The target is a CS domain-containing protein from Caenogastropoda, possibly just one domain of it.

Target sequence: MAGAGERIATTSAVERGSEKVIVTCLVDGLQTTGLISKTPKDATISVKFAERGFDMTAVVKAKGKETTFRKVVRKLPGSINKDQCTWKVEKGKVIISLVKVSDGSWAVQLSQRGLEQQSDDEEED

Starting binder: QQQQQQQQQLVRQFQNAQNGQQVYVSDYGNVPPETLQRFIRDIIEDVRRDQRLENRLARRRARRQQ

The predicted pose of the binder on its target:
Amino acid sequence: MAGAGERIATTSAVERGSEKVIVTCLVDGLQTTGLISKTPKDATISVKFAERGFDMTAVVKAKGKETTFRKVVRKLPGSINKDQCTWKVEKGKVIISLVKVSDGSWAVQLSQRGLEQQSDDEEED
Amino acid sequence: QQQQQQQQQLVRQFQNAQNGQQVYVSDYGNVPPETLQRFIRDIIEDVRRDQRLENRLARRRARRQQ
């Protein structure tokens, strides 16, 4: 559950070739500066990669208001190479490149459950 | 309720439409349909651009090998 002023980012995922998954998170209101190497304007973006997950947090300041967008996946369909995963920004979105450890397709798992494979039954106290 | 049906229809159309390239969208319930449509359109354009680039690079590699 998102905290006060925090929103879960609308997220898309598409496989690219056999080795990557491109994840795009909608961050409405995100502005960028630069032409070739775009960077966030008046915003702070954090993307953390784990062995089988990621945590994107974007804090956007616009018009005197601060909005936090977040997407956390605790159990992806497969493991990822943390050191090879990257991210970048464009106007209104954060684009994440996940590099899979195994070249197997995630298409079945994505169609059935999306990015998050962890069920409520796997919850811990 | 009408907004939720529009969002679901947009996402289903998107997920089915990409010429064998499956794209999955989640967490769209709090996004107005207009914003979701723009988000989806941008992704479609990016996917198609990447596919065209790959096709061009494959043709260049084939010419070099012959």

Every structure and binding outcome here comes from a prediction of the interface, not from measurement.

## Mutant 1: positions 25 and 39

Q: The template, or best design so far, is initially the starting binder. Its strand residue Val25 grazes target Thr10, Thr11 and Ser12, while helical Phe39 rests on target Thr10, Ser12, Thr24 and Leu26. Do Val25→Ile and Phe39→Trp favour binding or disfavour it?

A: They are predicted to disfavour it. Ile25 settles against target Ser12 and Trp39 adds target Thr11, but binder Asp42 loses its salt bridge to target Lys93. The extra bulk may displace the helix, though neither edit can be singled out.

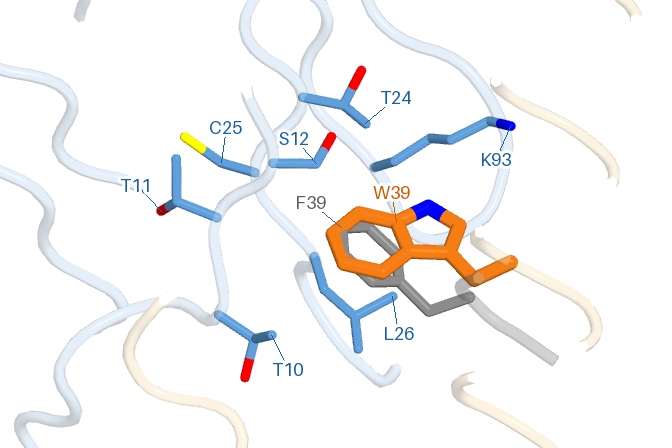
Phe39→Trp near target Thr10, Ser12, Thr24 and Leu26, with the old side chain gray, the new one orange and target residues blue. Each close-up shows one of several predicted models, with close polar atoms joined by dashes; only those that persist from model to model count as bonds in the text.

## Mutant 2: positions 22 and 27

Q: Strand residue Gln22 skims target Ala13 to Glu15 and Ala107. Loop residue Asp27 touches target Ile8, hydrogen-bonds through its backbone to Thr10 and salt-bridges Lys71. Do Gln22→Arg and Asp27→Val reduce affinity?

A: No, predicted affinity seems steady. Arg22 stays peripheral and Val27 only brushes target Thr10. Binder Tyr28 takes over the contacts with target Ile8, Thr10 and Lys71, which may compensate.

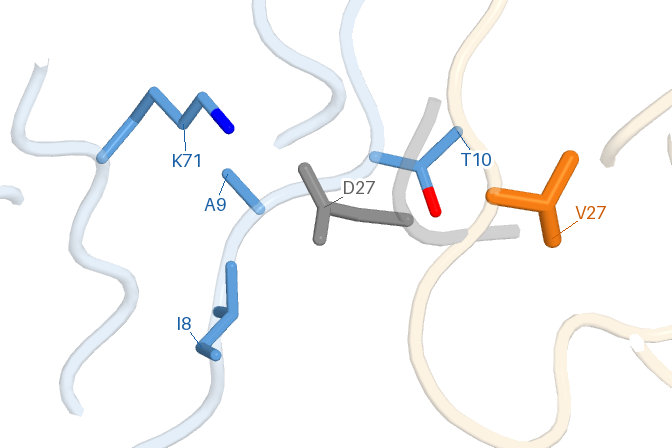
Asp27→Val near target Ile8, Thr10 and Lys71.

## Mutant 3: position 35

Q: Helical Thr35 lightly touches target Leu26 and Asp28. Could you tell me whether Thr35→Asp tends to improve or spoil binding?

A: It seems to do neither in the model. Asp35 makes no lasting target contact, suggesting that this position contributes little.

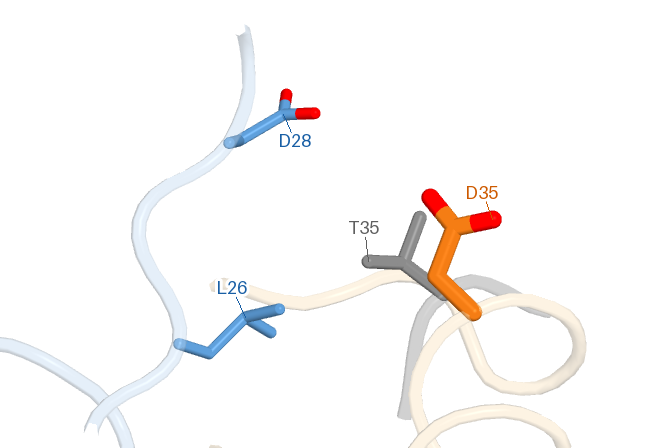
Thr35→Asp near target Leu26 and Asp28.

## Mutant 4: positions 43 and 47

Q: On the binder's second helix, Ile43 lies against target Ser12, and Val47 against target Val14. Does the binder bind better with Ile43→Val and Val47→Glu?

A: Yes, it is predicted to, and this mutant becomes the template. Val43 touches target Ser12 and Thr24. Glu47 keeps the Val14 contact and gains a salt bridge to target Arg16, while binder Leu10 and Val11 reach target Arg113. Charge pairing and a closer helix fit are both plausible reasons, and this mutant cannot separate them.

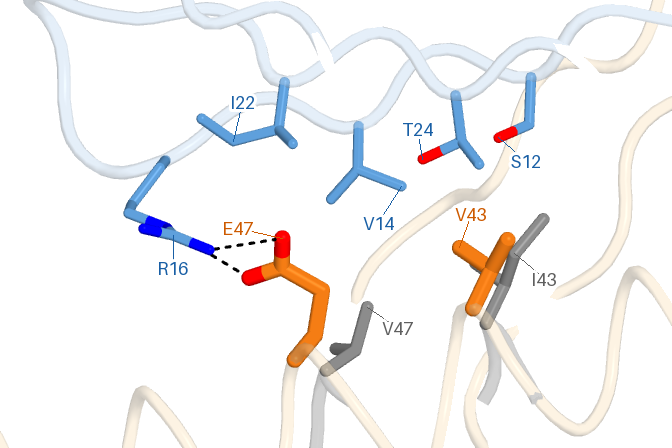
Ile43→Val and Val47→Glu near target Ser12, Val14, Arg16 and Thr24.

## Mutant 5: position 24

Q: Strand residue Tyr24 pairs its backbone with target Ala13 and leans on target Leu110 and Ser111. With Tyr24→Trp, would the complex be more or less stable?

A: About equally stable, by prediction. Trp24 keeps the pairing and the Leu110 contact, reaches target Ala107 and hydrogen-bonds to Ser111. Binder Gln21 loses its hold on target Val14 and Glu15, perhaps cancelling the gain.

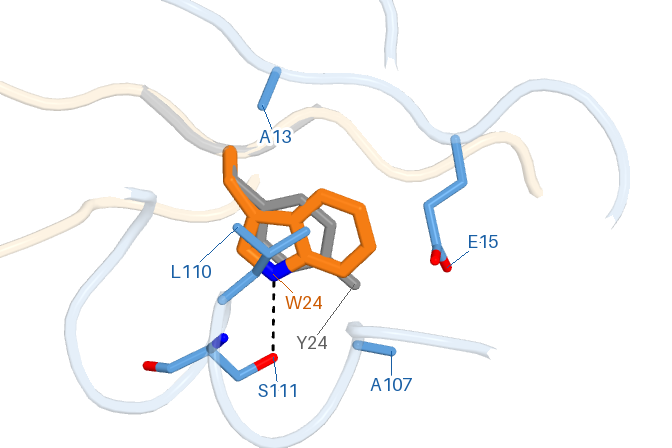
Tyr24→Trp near target Ala13, Ala107, Leu110 and Ser111.

## Mutant 6: positions 21 and 46

Q: Strand residue Gln21 touches target Val14 and hydrogen-bonds to the Glu15 backbone. Helical Asp46 salt-bridges target Lys93 but sits near the like-charged Glu90. Say what Gln21→Ile and Asp46→Met do to the interaction.

A: Nothing notable; the modelled interaction holds. Ile21 only grazes target Val14, and Met46 lies against target Lys93 and Ile95. Nonpolar contact and relief from repulsion may offset the lost polar bonds.

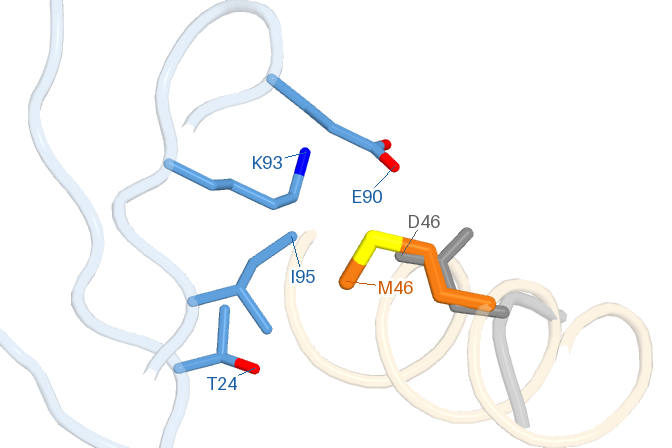
Asp46→Met near target Glu90, Lys93 and Ile95.

## Mutant 7: position 27

Q: The template's Asp27 links the loop to target Ile8, Thr10 and Lys71. Does Asp27→Thr favour binding or disfavour it?

A: It is predicted to disfavour it. Thr27 touches and hydrogen-bonds to target Thr10 but gives up Ile8 and Lys71. Binder Tyr28 picks up Ile8, yet does not replace the Lys71 bond as it did beside Val27, which may explain the difference.

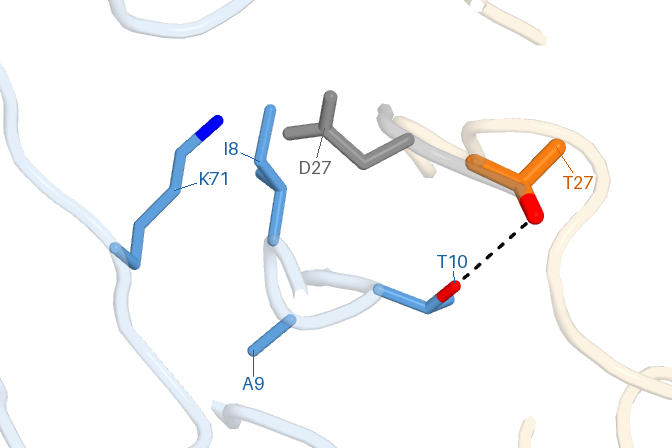
Asp27→Thr near target Ile8, Thr10 and Lys71.

## Mutant 8: positions 26 and 50

Q: Strand residue Ser26 pairs its backbone with target Thr11 and hydrogen-bonds to target Lys71. Helical Asp50 touches and salt-bridges target Arg16. Do Ser26→Asn and Asp50→Glu reduce affinity?

A: Yes, predicted affinity seems to decrease. Asn26 keeps only the backbone pairing, and Glu50 touches Arg16 without a salt bridge. Binder Tyr28 replaces Asp27 against target Ile8 and Thr10. That loop shift may be costly, but either edit could be responsible.

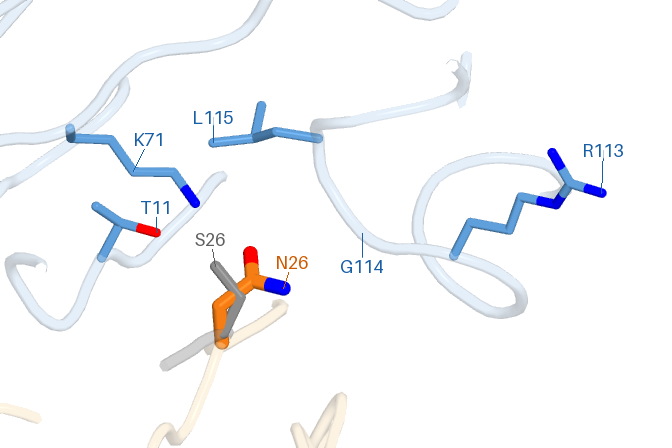
Ser26→Asn near target Thr11, Lys71 and Arg113.

## Mutant 9: position 39

Q: Phe39 covers target Thr10, Thr11, Ser12, Thr24 and Leu26. Could you tell me whether Phe39→Leu tends to improve or spoil binding?

A: Neither, the prediction suggests. Leu39 retains target Ser12, Thr24 and Leu26, and binder Val31 fills in at target Thr10. This patch appears to accept a smaller hydrophobic side chain without a ring.

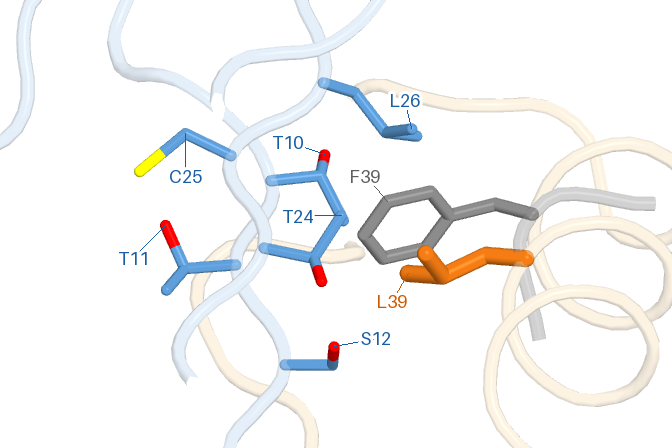
Phe39→Leu near target Thr10, Ser12, Thr24 and Leu26.

## Mutant 10: position 27

Q: Asp27 contacts target Ile8 and Thr10, and its charge pairs with target Lys71. Does the binder bind better with Asp27→Asn?

A: No, predicted binding is about the same. Asn27 keeps the Ile8 and Thr10 contacts and hydrogen-bonds to Lys71, although binder Ser26 lets go of that lysine. A neutral partner for Lys71 apparently suffices.

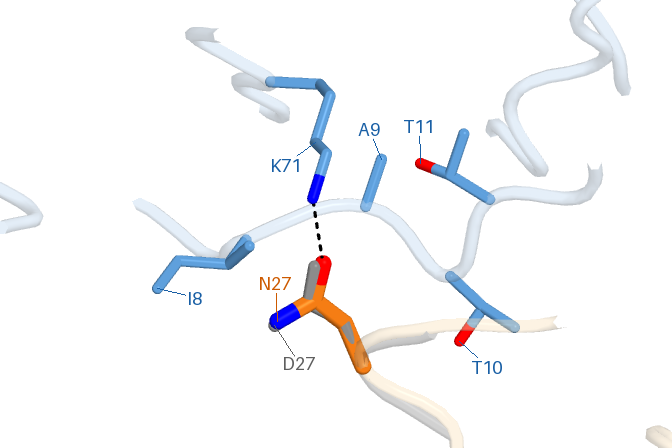
Asp27→Asn near target Ile8, Thr10 and Lys71.

## Mutant 11: positions 25 and 28

Q: Val25 sits against target Ser12, and loop residue Tyr28 just brushes target Thr10. With Val25→Ile and Tyr28→Ser, would the complex be more or less stable?

A: Less stable, in the model. Both new residues keep the old contacts, and binder Leu10 slips off target Arg113, which explains little. Ile25 has now appeared in two poorer mutants, though never alone.

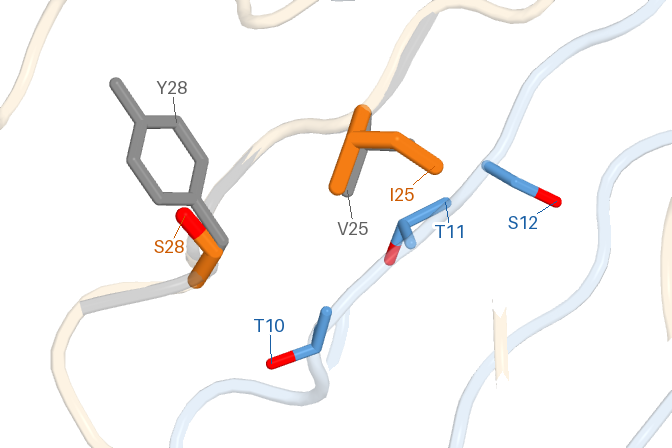
Val25→Ile and Tyr28→Ser near target Thr10, Thr11 and Ser12.

## Mutant 12: position 50

Q: Asp50 lies against target Arg16 and forms a salt bridge with it. Say what Asp50→Val does to the interaction.

A: It tightens the predicted interaction, and this mutant becomes the template, keeping Val43 and Glu47. Val50 still touches Arg16, and no new contact accounts for the gain. With binder Glu47 already pairing with that arginine, a second acid may be less useful than a nonpolar surface beside its long side chain.

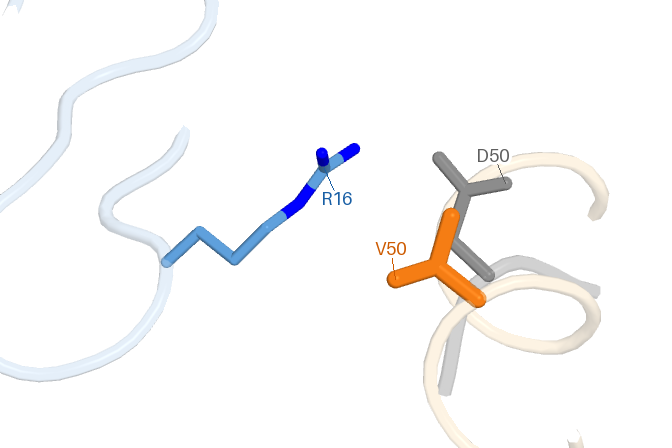
Asp50→Val near target Arg16.

## Mutant 13: position 26

Q: In the new template, Ser26 pairs its backbone with target Thr11. Does Ser26→Asn alone favour binding or disfavour it?

A: It disfavours predicted binding. The pairing survives, but binder Asp27 loses target Ile8, Thr10 and Lys71, while binder Tyr28 moves onto target Ile8, Ala9 and Thr10. The larger side chain probably pushes the neighbouring loop into a less favourable arrangement.

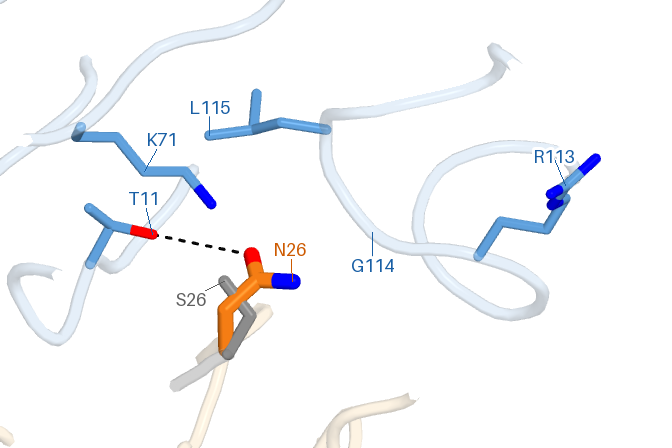
Ser26→Asn near target Thr11, Lys71 and Arg113.

## Mutant 14: position 42

Q: Helical Asp42 makes only glancing contact with target Lys93. Does Asp42→Glu reduce affinity?

A: Yes, computed affinity seems to fall. The longer Glu42 forms a salt bridge with Lys93, but binder Asp46 loses its own, so the bridge has merely moved. Binder Val11 and Val25 also leave target Gly114 and Ser12, respectively, suggesting a poorer overall fit.

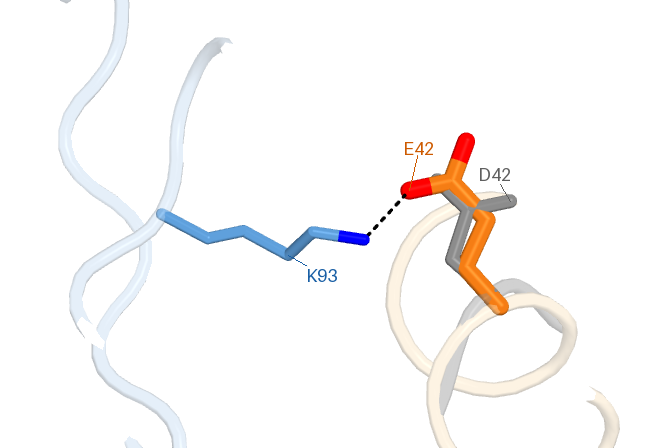
Asp42→Glu near target Lys93.

## Mutant 15: position 21

Q: Gln21 rests on target Val14 and hydrogen-bonds to the backbone of target Glu15. Could you tell me whether Gln21→Glu tends to improve or spoil binding?

A: It tends to spoil predicted binding. Glu21 holds no lasting target contact. It lacks the amide's hydrogen-bond donor and may be repelled by Glu15. Charge could be the larger problem, since Ile21 also lost the bond yet was tolerated alongside Met46.

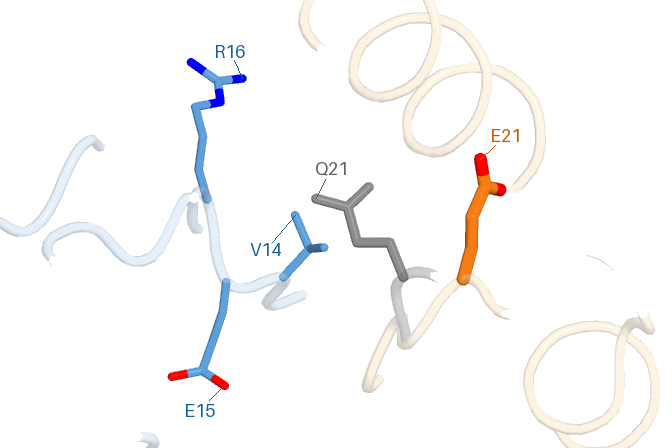
Gln21→Glu near target Val14, Glu15 and Arg16.

## Mutant 16: position 27

Q: Asp27 still holds target Ile8, Thr10 and Lys71. Does the binder bind better with Asp27→Glu?

A: No, about the same in the prediction. Glu27 preserves those contacts, including the salt bridge, and adds target Ala9. The loop seems to have room for a longer acid without benefiting from it.

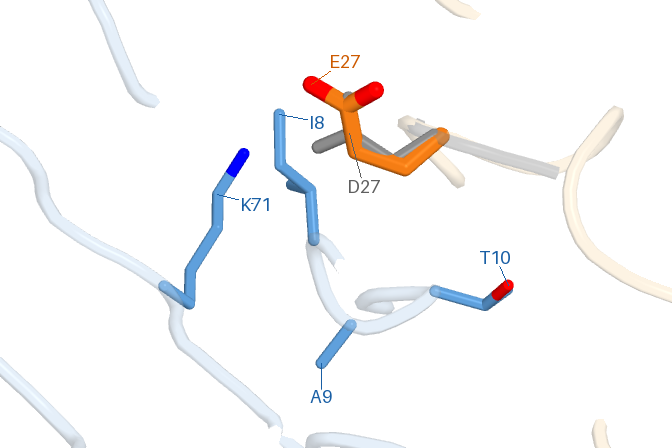
Asp27→Glu near target Ile8, Ala9, Thr10 and Lys71.

## Mutant 17: positions 26 and 42

Q: Ser26 is backbone-paired with target Thr11, and Asp42 grazes target Lys93. With Ser26→Asn and Asp42→Glu together, would the complex be more or less stable?

A: Less stable, as modelled. Asn26 stays paired and Glu42 bridges to Lys93, but binder Asp27 again loses target Ile8, Thr10 and Lys71. Each edit is unfavourable alone, and neither appears to rescue the other.

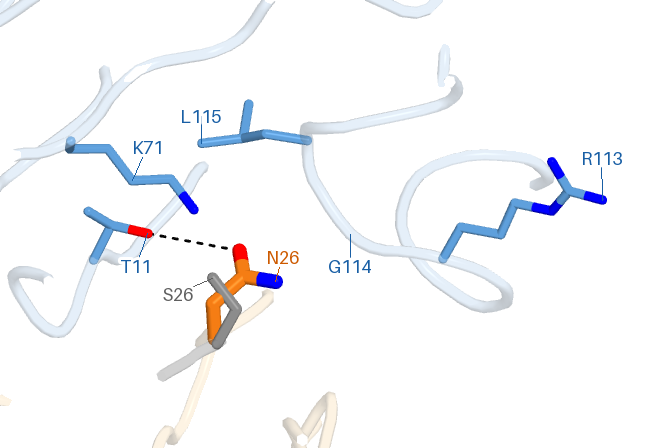
Ser26→Asn near target Thr11, Lys71 and Arg113.

## Mutant 18: positions 25 and 47

Q: Val25 touches target Ser12, while Glu47 touches target Val14 and salt-bridges Arg16. Say what Val25→Leu and Glu47→Arg do to the interaction.

A: They greatly loosen the predicted interaction. Leu25 and Arg47 keep Ser12 and Val14, respectively, but the salt bridge disappears and binder Gln21 detaches from target Val14 and Glu15. A positive charge near Arg16 is a likely cause, though Leu25 may share the blame.

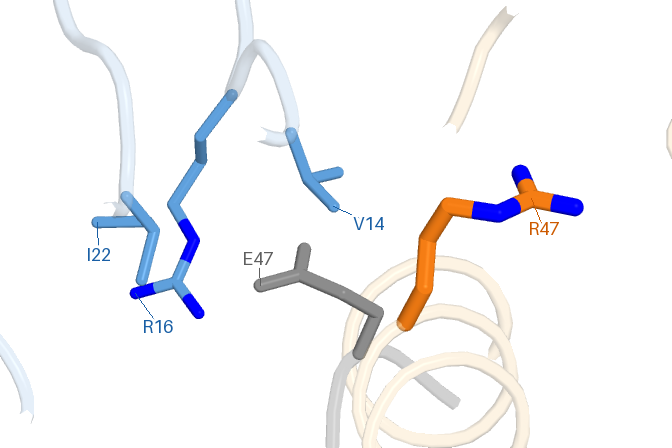
Glu47→Arg near target Val14, Arg16 and Ile22.

## Mutant 19: positions 10 and 26

Q: Leu10, in the binder's first helix, has no consistent target contact in this template, and Ser26 pairs with target Thr11. Do Leu10→Gly and Ser26→Asn favour binding or disfavour it?

A: They are predicted to disfavour it. Gly10 also stays clear of the target, and Asn26 keeps the pairing. Binder Tyr28 again replaces Asp27 against target Ile8 and Thr10, and the Lys71 bridge is lost. Asn26 does this alone, so it probably explains the result.

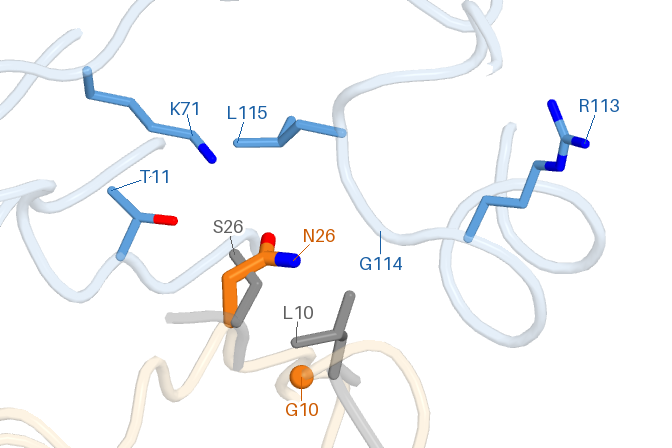
Ser26→Asn and Leu10→Gly, with target Thr11, Lys71 and Arg113.

## What this target wants

The best design is mutant 12, carrying Ile43→Val, Val47→Glu and Asp50→Val. Its modelled interface is confident, and its predicted binding is far better than that of the starting binder.

Final binder: QQQQQQQQQLVRQFQNAQNGQQVYVSDYGNVPPETLQRFIRDVIEDERRVQRLENRLARRRARRQQ

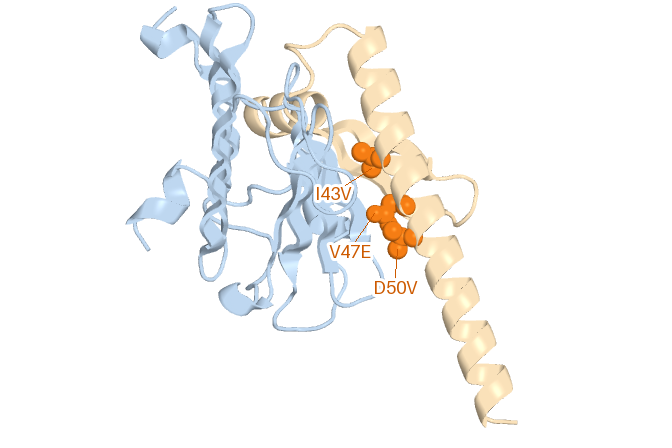
The whole final complex, with the target pale blue, the binder pale orange and side chains that differ from the start as orange spheres.

The predictions favour a binder strand paired with the target's, through the backbones of binder Tyr24 and Ser26 with target Ala13 and Thr11. Along that strand they favour Gln21 over an acid, Tyr or Trp at 24 against target Leu110, and Ser over Asn at 26. Val is the safest choice at 25, although larger residues were only tried with other edits. In the loop, Asp, Asn or Glu at 27 all reach target Lys71, whereas Thr fares worse.

On the second helix, they favour Phe or Leu at 39 over target Ser12, Thr24 and Leu26, with Val43 nearby and Asp rather than Glu at 42. The gains centre on target Arg16, where the preferred arrangement is acidic Glu47 beside nonpolar Val50. The predictions argue against a positive charge at 47, and against edits that gain one contact by dislodging a neighbour's.